# Fitting a nanobody to a bacterial lumazine-binding protein

The nanobody covers a patch of this bacterial lumazine-binding protein where strands, loops and helical segments meet. Arginines and acidic side chains lie among valines, a methionine and aromatic rings.

Target sequence: MVIDEIRSFLNDYFDVLQDQNLTKFDNVFDSGSVLYSAQNGAVVVRPFNDYRVMVQGRESPESKDSPRLDEILMIDILSSEMALVKVRLRLFDSIMADYLNLMKVDGQWRIYAKHFHRVGDAI

Starting nanobody: ELQLVESGGGLVQAGGSLTVSCAASGRTFRGYIIAWSRQAPGKERELVAGIDFLGFAEYADTVKGRFTISRDNAKNTLYLQMNSLKPEDTAMYYCAARNGDDVTLTLNADYWGQGTQVTVSG

A model of the two together, with the target as the first chain:
């Protein structure tokens, strides 16, 4: 079922954020994807290649024994090939909330756009 | 592993300008959020500015319009250009690096420098 495919994909997404494995990263994020955030009246725009370089250049949460918080808040299925998902998670010392725009292309679910927001400090 | 060394501090008259630098070594800092904070004697450390990999910057309200943060990823160096300096800007200025996706100003950091003193007189 589409819902089970999306849940499986989201587990892969949560894992990628913790181990920051670039092979898994490339299976989760489409190479044309862009990350966005709004901060103090400005838009942060982070294309795939730039985010990939950022992830490659830092220590992973797993390597720092960072605790996890992996929550699926909403799955809105538009079709068998499109969904919008809301998640909340811990990334290092931050609690993050994401909207993930997912598409299934050539049998593979990937993120095509991500809106991210820092909710606050993690314990 | 990542080591941060500030430089460029000194004495400057009120209304003047000064640039402080932070050099990173041991590994590249380009995957990190890099920030400046400051601490005056007898006061709590306060946030000044932060910048992400692509140059998106945040500033504390107390320095907005006067200070400019920038980074040169090829040189592993962070800069803070300080203009229209006031006696209230007198502090030890610290460079810090943290892991994270957002440029939100925070005192939580993985690595800290030892600081450089900025003194604004007059």
């Amino acid at each position: 079922m589409v819902i089970d495919e999306i849940r499986s994909f989201l587990n892969d997404y949560f894992d990628v954020l913790q181990d920051q494995n670039l092979t898994k990263f490339d299976n989760v994020f489409d190479s044309g994807s862009v990350l966005y955030s709004a901060q103090n009246g400005a838009v942060v725009v982070r294309p795939f290649n730039d985010y990939r370089v950022m992830v490659q250049g830092r220590e992973s949460p797993e390597s720092k024994d960072s605790p996890r918080l992996d929550e699926i808040l909403m799955i809105d299925i538009l079709s068998s090939e499109m969904a919008l998902v809301k998640v909340r998670l811990r990334l290092f010392d931050s609690i993050m909330a994401d909207y993930l725009n997912l598409m299934k292309v050539d049998g593979q679910w990937r993120i095509y756009a991500k809106h991210f927001h820092r909710v606050g400090d993690a314990i | 592993e990542l080591q941060l060394v500030e430089s460029g501090g000194g004495l400057v008259q009120a209304g003047g300008s000064l640039t402080v630098s932070c050099a990173a070594s041991g590994r590249t800092f380009r995957g990190y959020i890099i920030a400046w904070s400051r601490q005056a004697p007898g006061k709590e450390r306060e946030l000044v500015a932060g910048i992400d990999f692509l140059g998106f910057a945040e500033y504390a309200d107390t320095v907005k319009g006067r200070f400019t943060i920038s980074r040169d990823n090829a040189k592993n160096t962070l800069y803070l250009q300080m203009n229209s300096l006031k006696p209230e800007d007198t502090a030890m200025y610290y460079c810090a690096a943290r892991n994270g996706d957002d440029v939100t100003l925070t005192l939580n950091a993985d690595y800290w420098g030892q600081g450089t003193q900025v003194t604004v007189s007059g």

Each chain is numbered sequentially, without an antibody numbering scheme. All structures and binding effects here are computed predictions, and nothing has been measured.

At the start, the binder's CDR1 loop meets target Val53 and Glu59, CDR2 lies along the stretch from Gln39 to Val53, and CDR3 reaches target Arg58, Phe92 and Arg118. Each variant is built on and compared with the template, the best design so far.

## 1. What do E58G, D101S, D102E and Y111W do?

The variant ranks far worse and is dropped. In the template, binder Asp101 forms a salt bridge with target Arg58 and a hydrogen bond with Tyr51. Serine gives up that charge, and glycine removes binder Glu58's hydrogen bond to target Asn40. Either could matter, but the variant has no reliable pose to check.

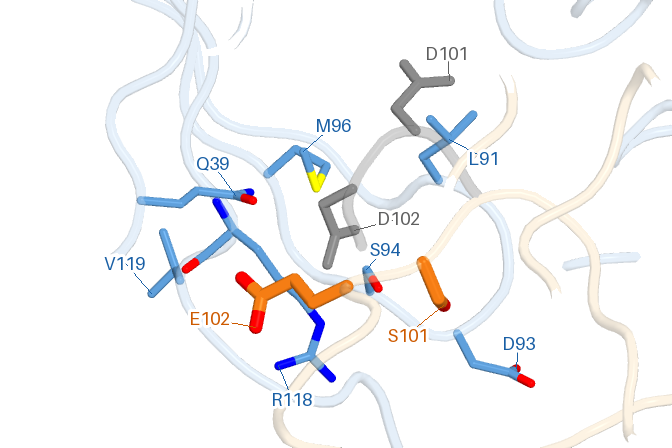
D101S and D102E laid onto the template's pose near target Leu91 and Arg118, with old side chains gray, new ones orange and target residues blue. Dashes in these pictures mark polar contacts in a single prediction; the text goes by what most predictions agree on, which may be fewer bonds.

## 2. How do G31S and D102F fare?

Predicted binding is weaker, so the template stays. Binder Ser31 gains a hydrogen bond to the backbone of target Met54, while Phe102 rests against target Gln39, Met96, Phe116 and Arg118. The added packing may not repay the loss of binder Asp102's salt bridge to that arginine.

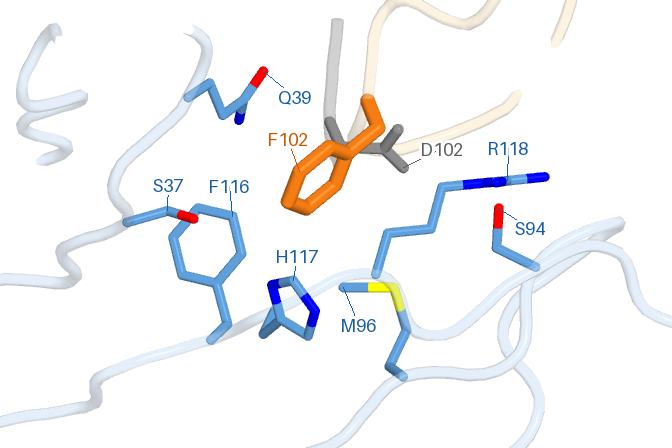
D102F beside target Gln39, Met96, Phe116 and Arg118.

## 3. What follows from F53Y, L54R, D101A and V103Q?

Predicted affinity decreases sharply, and the swaps are discarded. The model cannot place this variant with confidence. Alanine lacks binder Asp101's polar group, and an arginine replacing binder Leu54 might be repelled by target Arg46.

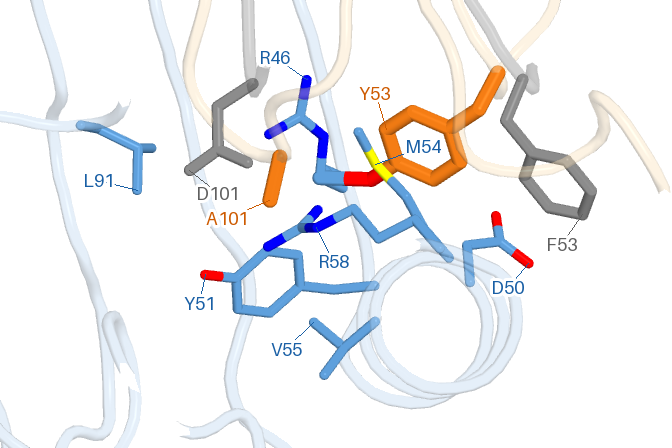
D101A and F53Y near target Arg46, Asp50, Tyr51 and Arg58.

## 4. What about Y32F, N99D and D102G?

This set is expected to reduce affinity greatly and is left behind. No dependable pose emerges, but the swaps remove both the binder hydroxyl suited to bonding with target Glu59 and the carboxylate paired with target Arg118. They also put a charge where binder Asn99 lies against target Phe92.

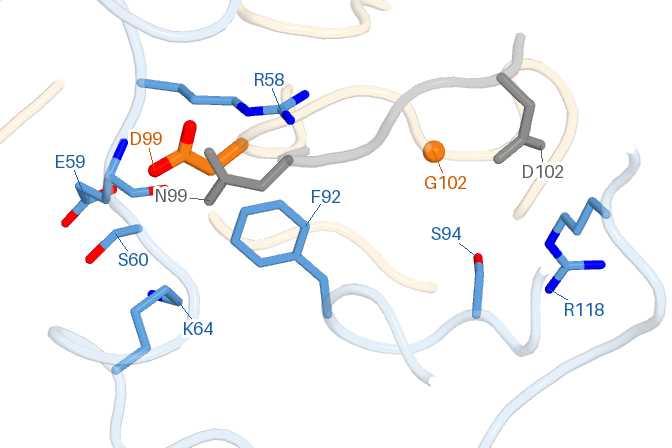
D102G and N99D overlaid on the template's pose near target Lys64, Phe92 and Arg118.

## 5. Where do G31E, D101R and T104D rank?

They rank far worse, leaving the template in place. The pose is uncertain, though charge reversal is a plausible cause: binder position 101 would now present an arginine to target Arg58.

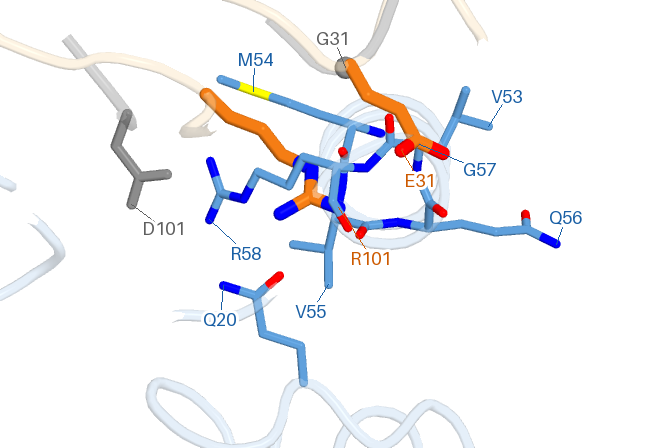
D101R and G31E laid onto the template's pose near target Met54, Gly57 and Arg58.

## 6. What happens with F56Y and N99L?

Predicted binding is improved, and this variant becomes the template. Binder Asn99 rests only on target Phe92, whereas Leu99 also reaches Arg58 and Lys64, whose long carbon stems can suit a nonpolar neighbor. Binder Tyr56 keeps target Val44 and trades packing against Gln39 and Ala42 for a hydrogen bond to the Val45 backbone. Either swap could supply the gain, which comes despite a lost salt bridge between binder Asp110 and target Lys64.

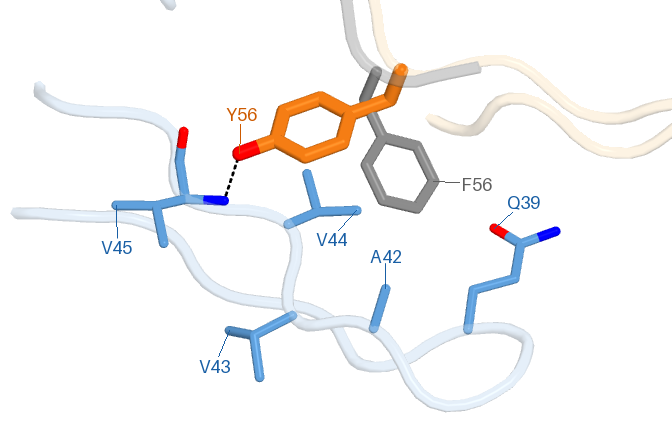
F56Y alongside target Gln39, Ala42, Val44 and Val45.

## 7. How do G31E, Y32Q, G100S and Y111A compare?

Predicted binding is much weaker, and none is kept. In the template, binder Tyr32 and Tyr111 hydrogen-bond to target Glu59, and the Gly100 backbone bonds to target Arg58. Replacing the tyrosines and enlarging the glycines may upset this close fit, although there is no trustworthy pose to confirm it.

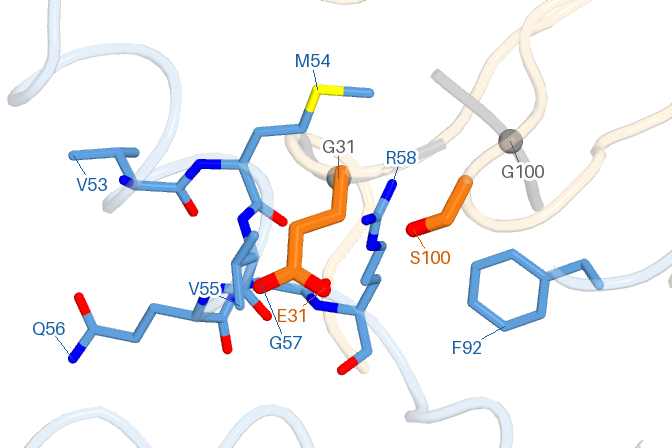
G31E and G100S overlaid on the template's pose near target Gly57, Arg58 and Phe92.

## 8. What is the effect of D102E and N108R?

Predicted binding is essentially unchanged, so the template stands. Binder Glu102 still touches target Arg118 but loses aspartate's salt bridge. Binder position 108, which only grazes target Asp121 as asparagine, forms a salt bridge with target Asp93 as arginine. The loss and gain may cancel.

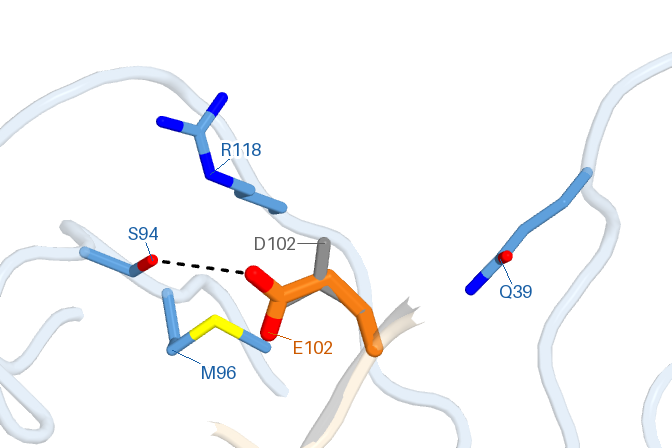
D102E among target Gln39, Ser94, Met96 and Arg118.

## 9. What comes of L54K, Y56F, E58K and T104P?

The variant ranks far worse and is set aside. Its placement is unresolved. Binder Lys54 would bring positive charge near target Arg46, Phe56 lacks tyrosine's hydroxyl, and Pro104 could distort CDR3 where it meets target Arg118.

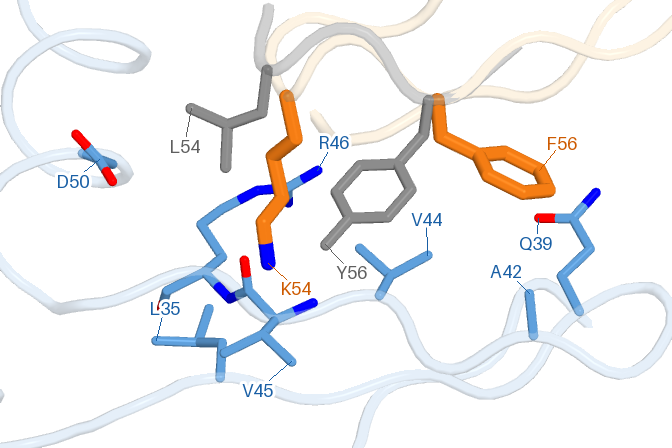
Y56F and L54K laid onto the template's pose near target Val44, Val45, Arg46 and Asp50.

## 10. How do L54N, E58H and D102E play out?

Predicted binding is reduced, and the template holds. Binder Asn54 exchanges leucine's packing against target Arg46 and Asp50 for a hydrogen bond to the Val45 backbone. Binder His58 loses glutamate's bond to target Asn40, and Glu102 lacks the salt bridge to target Arg118. Together, these losses seem to outweigh the new contacts.

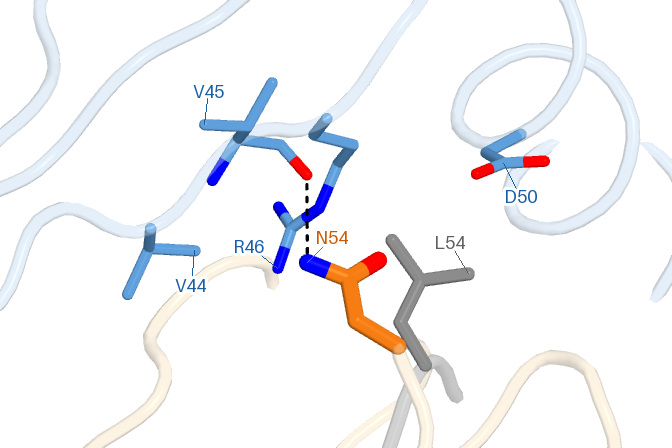
L54N beside target Val44, Val45, Arg46 and Asp50.

## 11. What do F53N and D101N do?

The variant ranks about the same and is not adopted. Binder Asn101 preserves aspartate's bonds to target Arg46 and Tyr51, and meets Arg58 with a hydrogen bond in place of the salt bridge. Binder Asn53 gives up packing against target Val53 but bonds to the Asp50 backbone. Shape and hydrogen bonding may count for more than charge at 101, unless the two swaps offset each other.

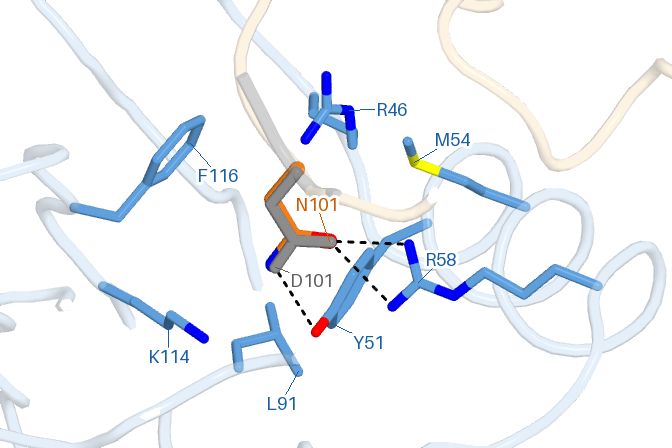
D101N among target Arg46, Tyr51, Arg58, Leu91 and Phe116.

## 12. What about T28P, Y56F, L99N and D102G?

Predicted affinity decreases steeply, so these swaps are dropped. Reverting binder positions 56 and 99 removes the bond to target Val45 and the packing against Arg58 and Lys64. Binder Gly102 has no side chain to pair with target Arg118, and neighboring Asp101 loses its backbone bond to target Arg46, perhaps because the loop loosens. Binder Pro28, like threonine, only skims target Gly57.

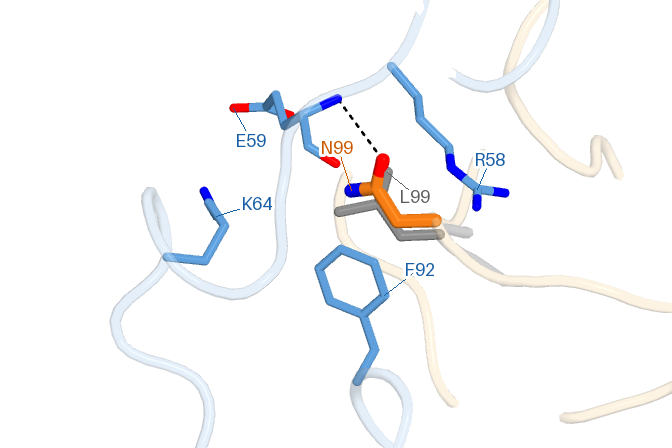
L99N near target Arg58, Glu59, Lys64 and Phe92.

## 13. Where do G31R, Y56V, E58Y and T104W rank?

They rank far worse, and the template is retained. With no credible pose, size offers only a possible explanation. Binder positions 31, 58 and 104 all grow and may crowd the interface, while Val56 cannot reproduce tyrosine's reach to the backbone of target Val45.

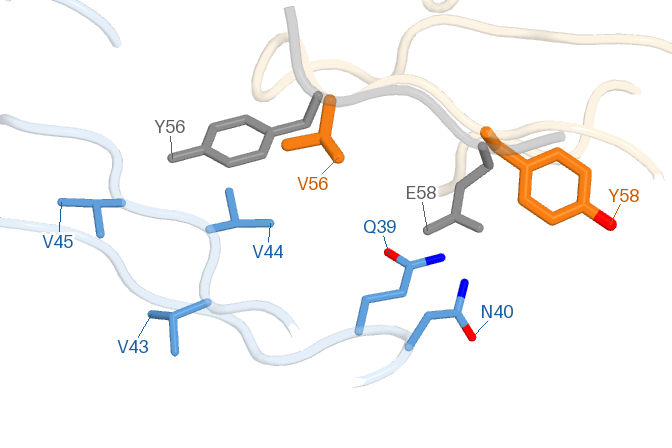
Y56V and E58Y overlaid on the template's pose near target Gln39, Asn40 and Val44.

## 14. What happens with T28S, L54N, D102E and N108R?

Predicted binding is stronger, and all four swaps enter the template. Binder Asn54 now hydrogen-bonds to target Arg46 and Asp50, where leucine offers only packing. An amide suits this pair because it can both accept and donate. Binder Tyr56 also gains a bond to target Asn40, while Glu102 touches target Arg118 without the salt bridge. Binder Ser28 and Arg108 hardly meet the target.

Since D102E with N108R is neutral in variant 8, Asn54 is a likely contributor. Its different contacts in variant 10 suggest that any benefit depends on the accompanying swaps.

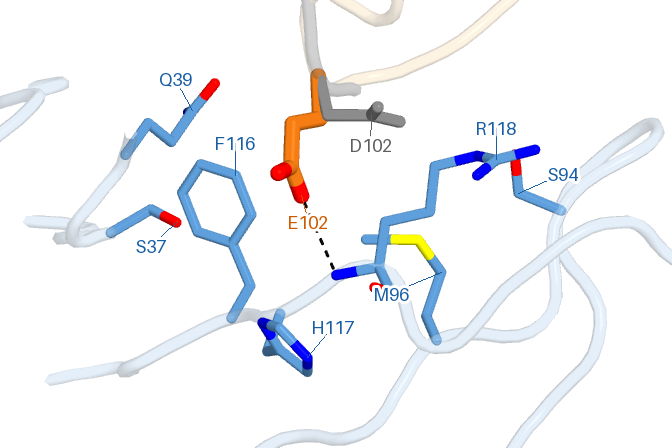
D102E near target Gln39, Ser94, Phe116 and Arg118.

## 15. How do E58H, T104V and A109Y fare?

Together they are expected to enhance affinity, and they are carried forward. Unlike in variant 10, binder His58 keeps the hydrogen bond to target Asn40, and it also leans against that residue. Binder Val104 preserves threonine's contact with target Arg118, and position 109 makes no lasting contact before or after.

Elsewhere, binder Arg98 gains a salt bridge to target Asp93 and a hydrogen bond to Ser94, though it approaches the like charge of Arg118. The gain may therefore be partly indirect, and no single swap can be credited.

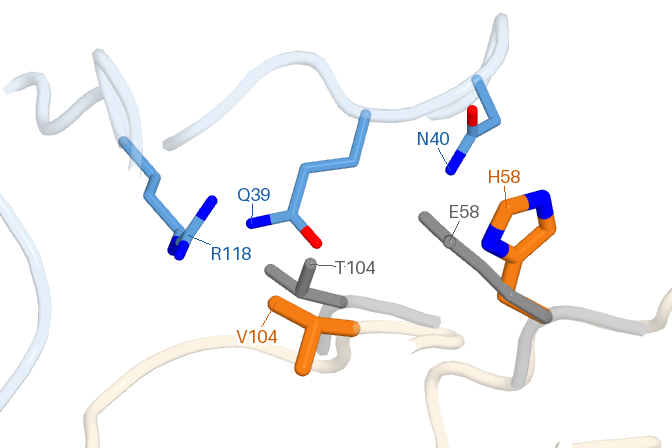
E58H and T104V with target Gln39, Asn40 and Arg118.

## What does this target want from a binder?

Variant 15 is the best design overall and ranks far better than the start. It carries T28S, L54N, F56Y, E58H, N99L, D102E, T104V, N108R and A109Y.

Final nanobody: ELQLVESGGGLVQAGGSLTVSCAASGRSFRGYIIAWSRQAPGKERELVAGIDFNGYAHYADTVKGRFTISRDNAKNTLYLQMNSLKPEDTAMYYCAARLGDEVVLTLRYDYWGQGTQVTVSG

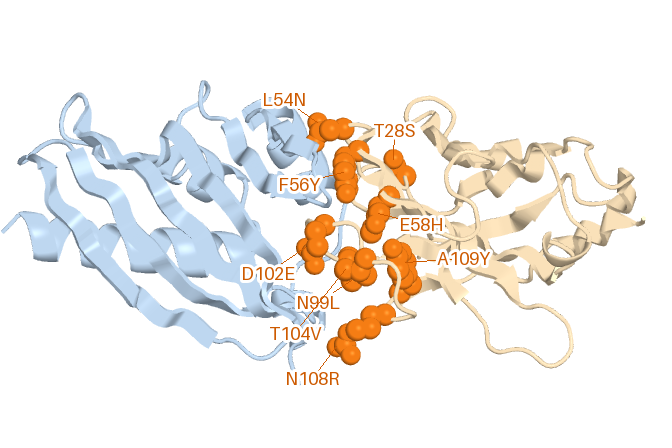
The whole final complex, with the target pale blue, the binder pale orange and side chains that differ from the start as orange spheres.

The predictions favor a CDR3 with a compact polar group at 101, aspartate or possibly asparagine, facing target Tyr51 and Arg58. Beside it they favor leucine at 99 against target Phe92 and an acid at 102 by target Arg118. In the confidently modelled final complex, binder Glu102 does form that salt bridge, and Arg108 pairs with target Asp93 and Asp121, although these contacts vary between models.

In CDR2, the favored side chains combine packing with hydrogen bonding: Asn54 toward target Arg46 and Asp50, and Tyr56 and His58 around target Asn40. Binder Asp52 keeps its salt bridge to target Arg46, while binder Arg27, Tyr32 and Tyr111 hold target Glu59.

The predictions disfavor variants that enlarge binder Gly31, put positive charge at 54, remove the acid at 102, or place serine, alanine or arginine at 101. Each of these comes bundled with other swaps, so its individual cost remains an inference.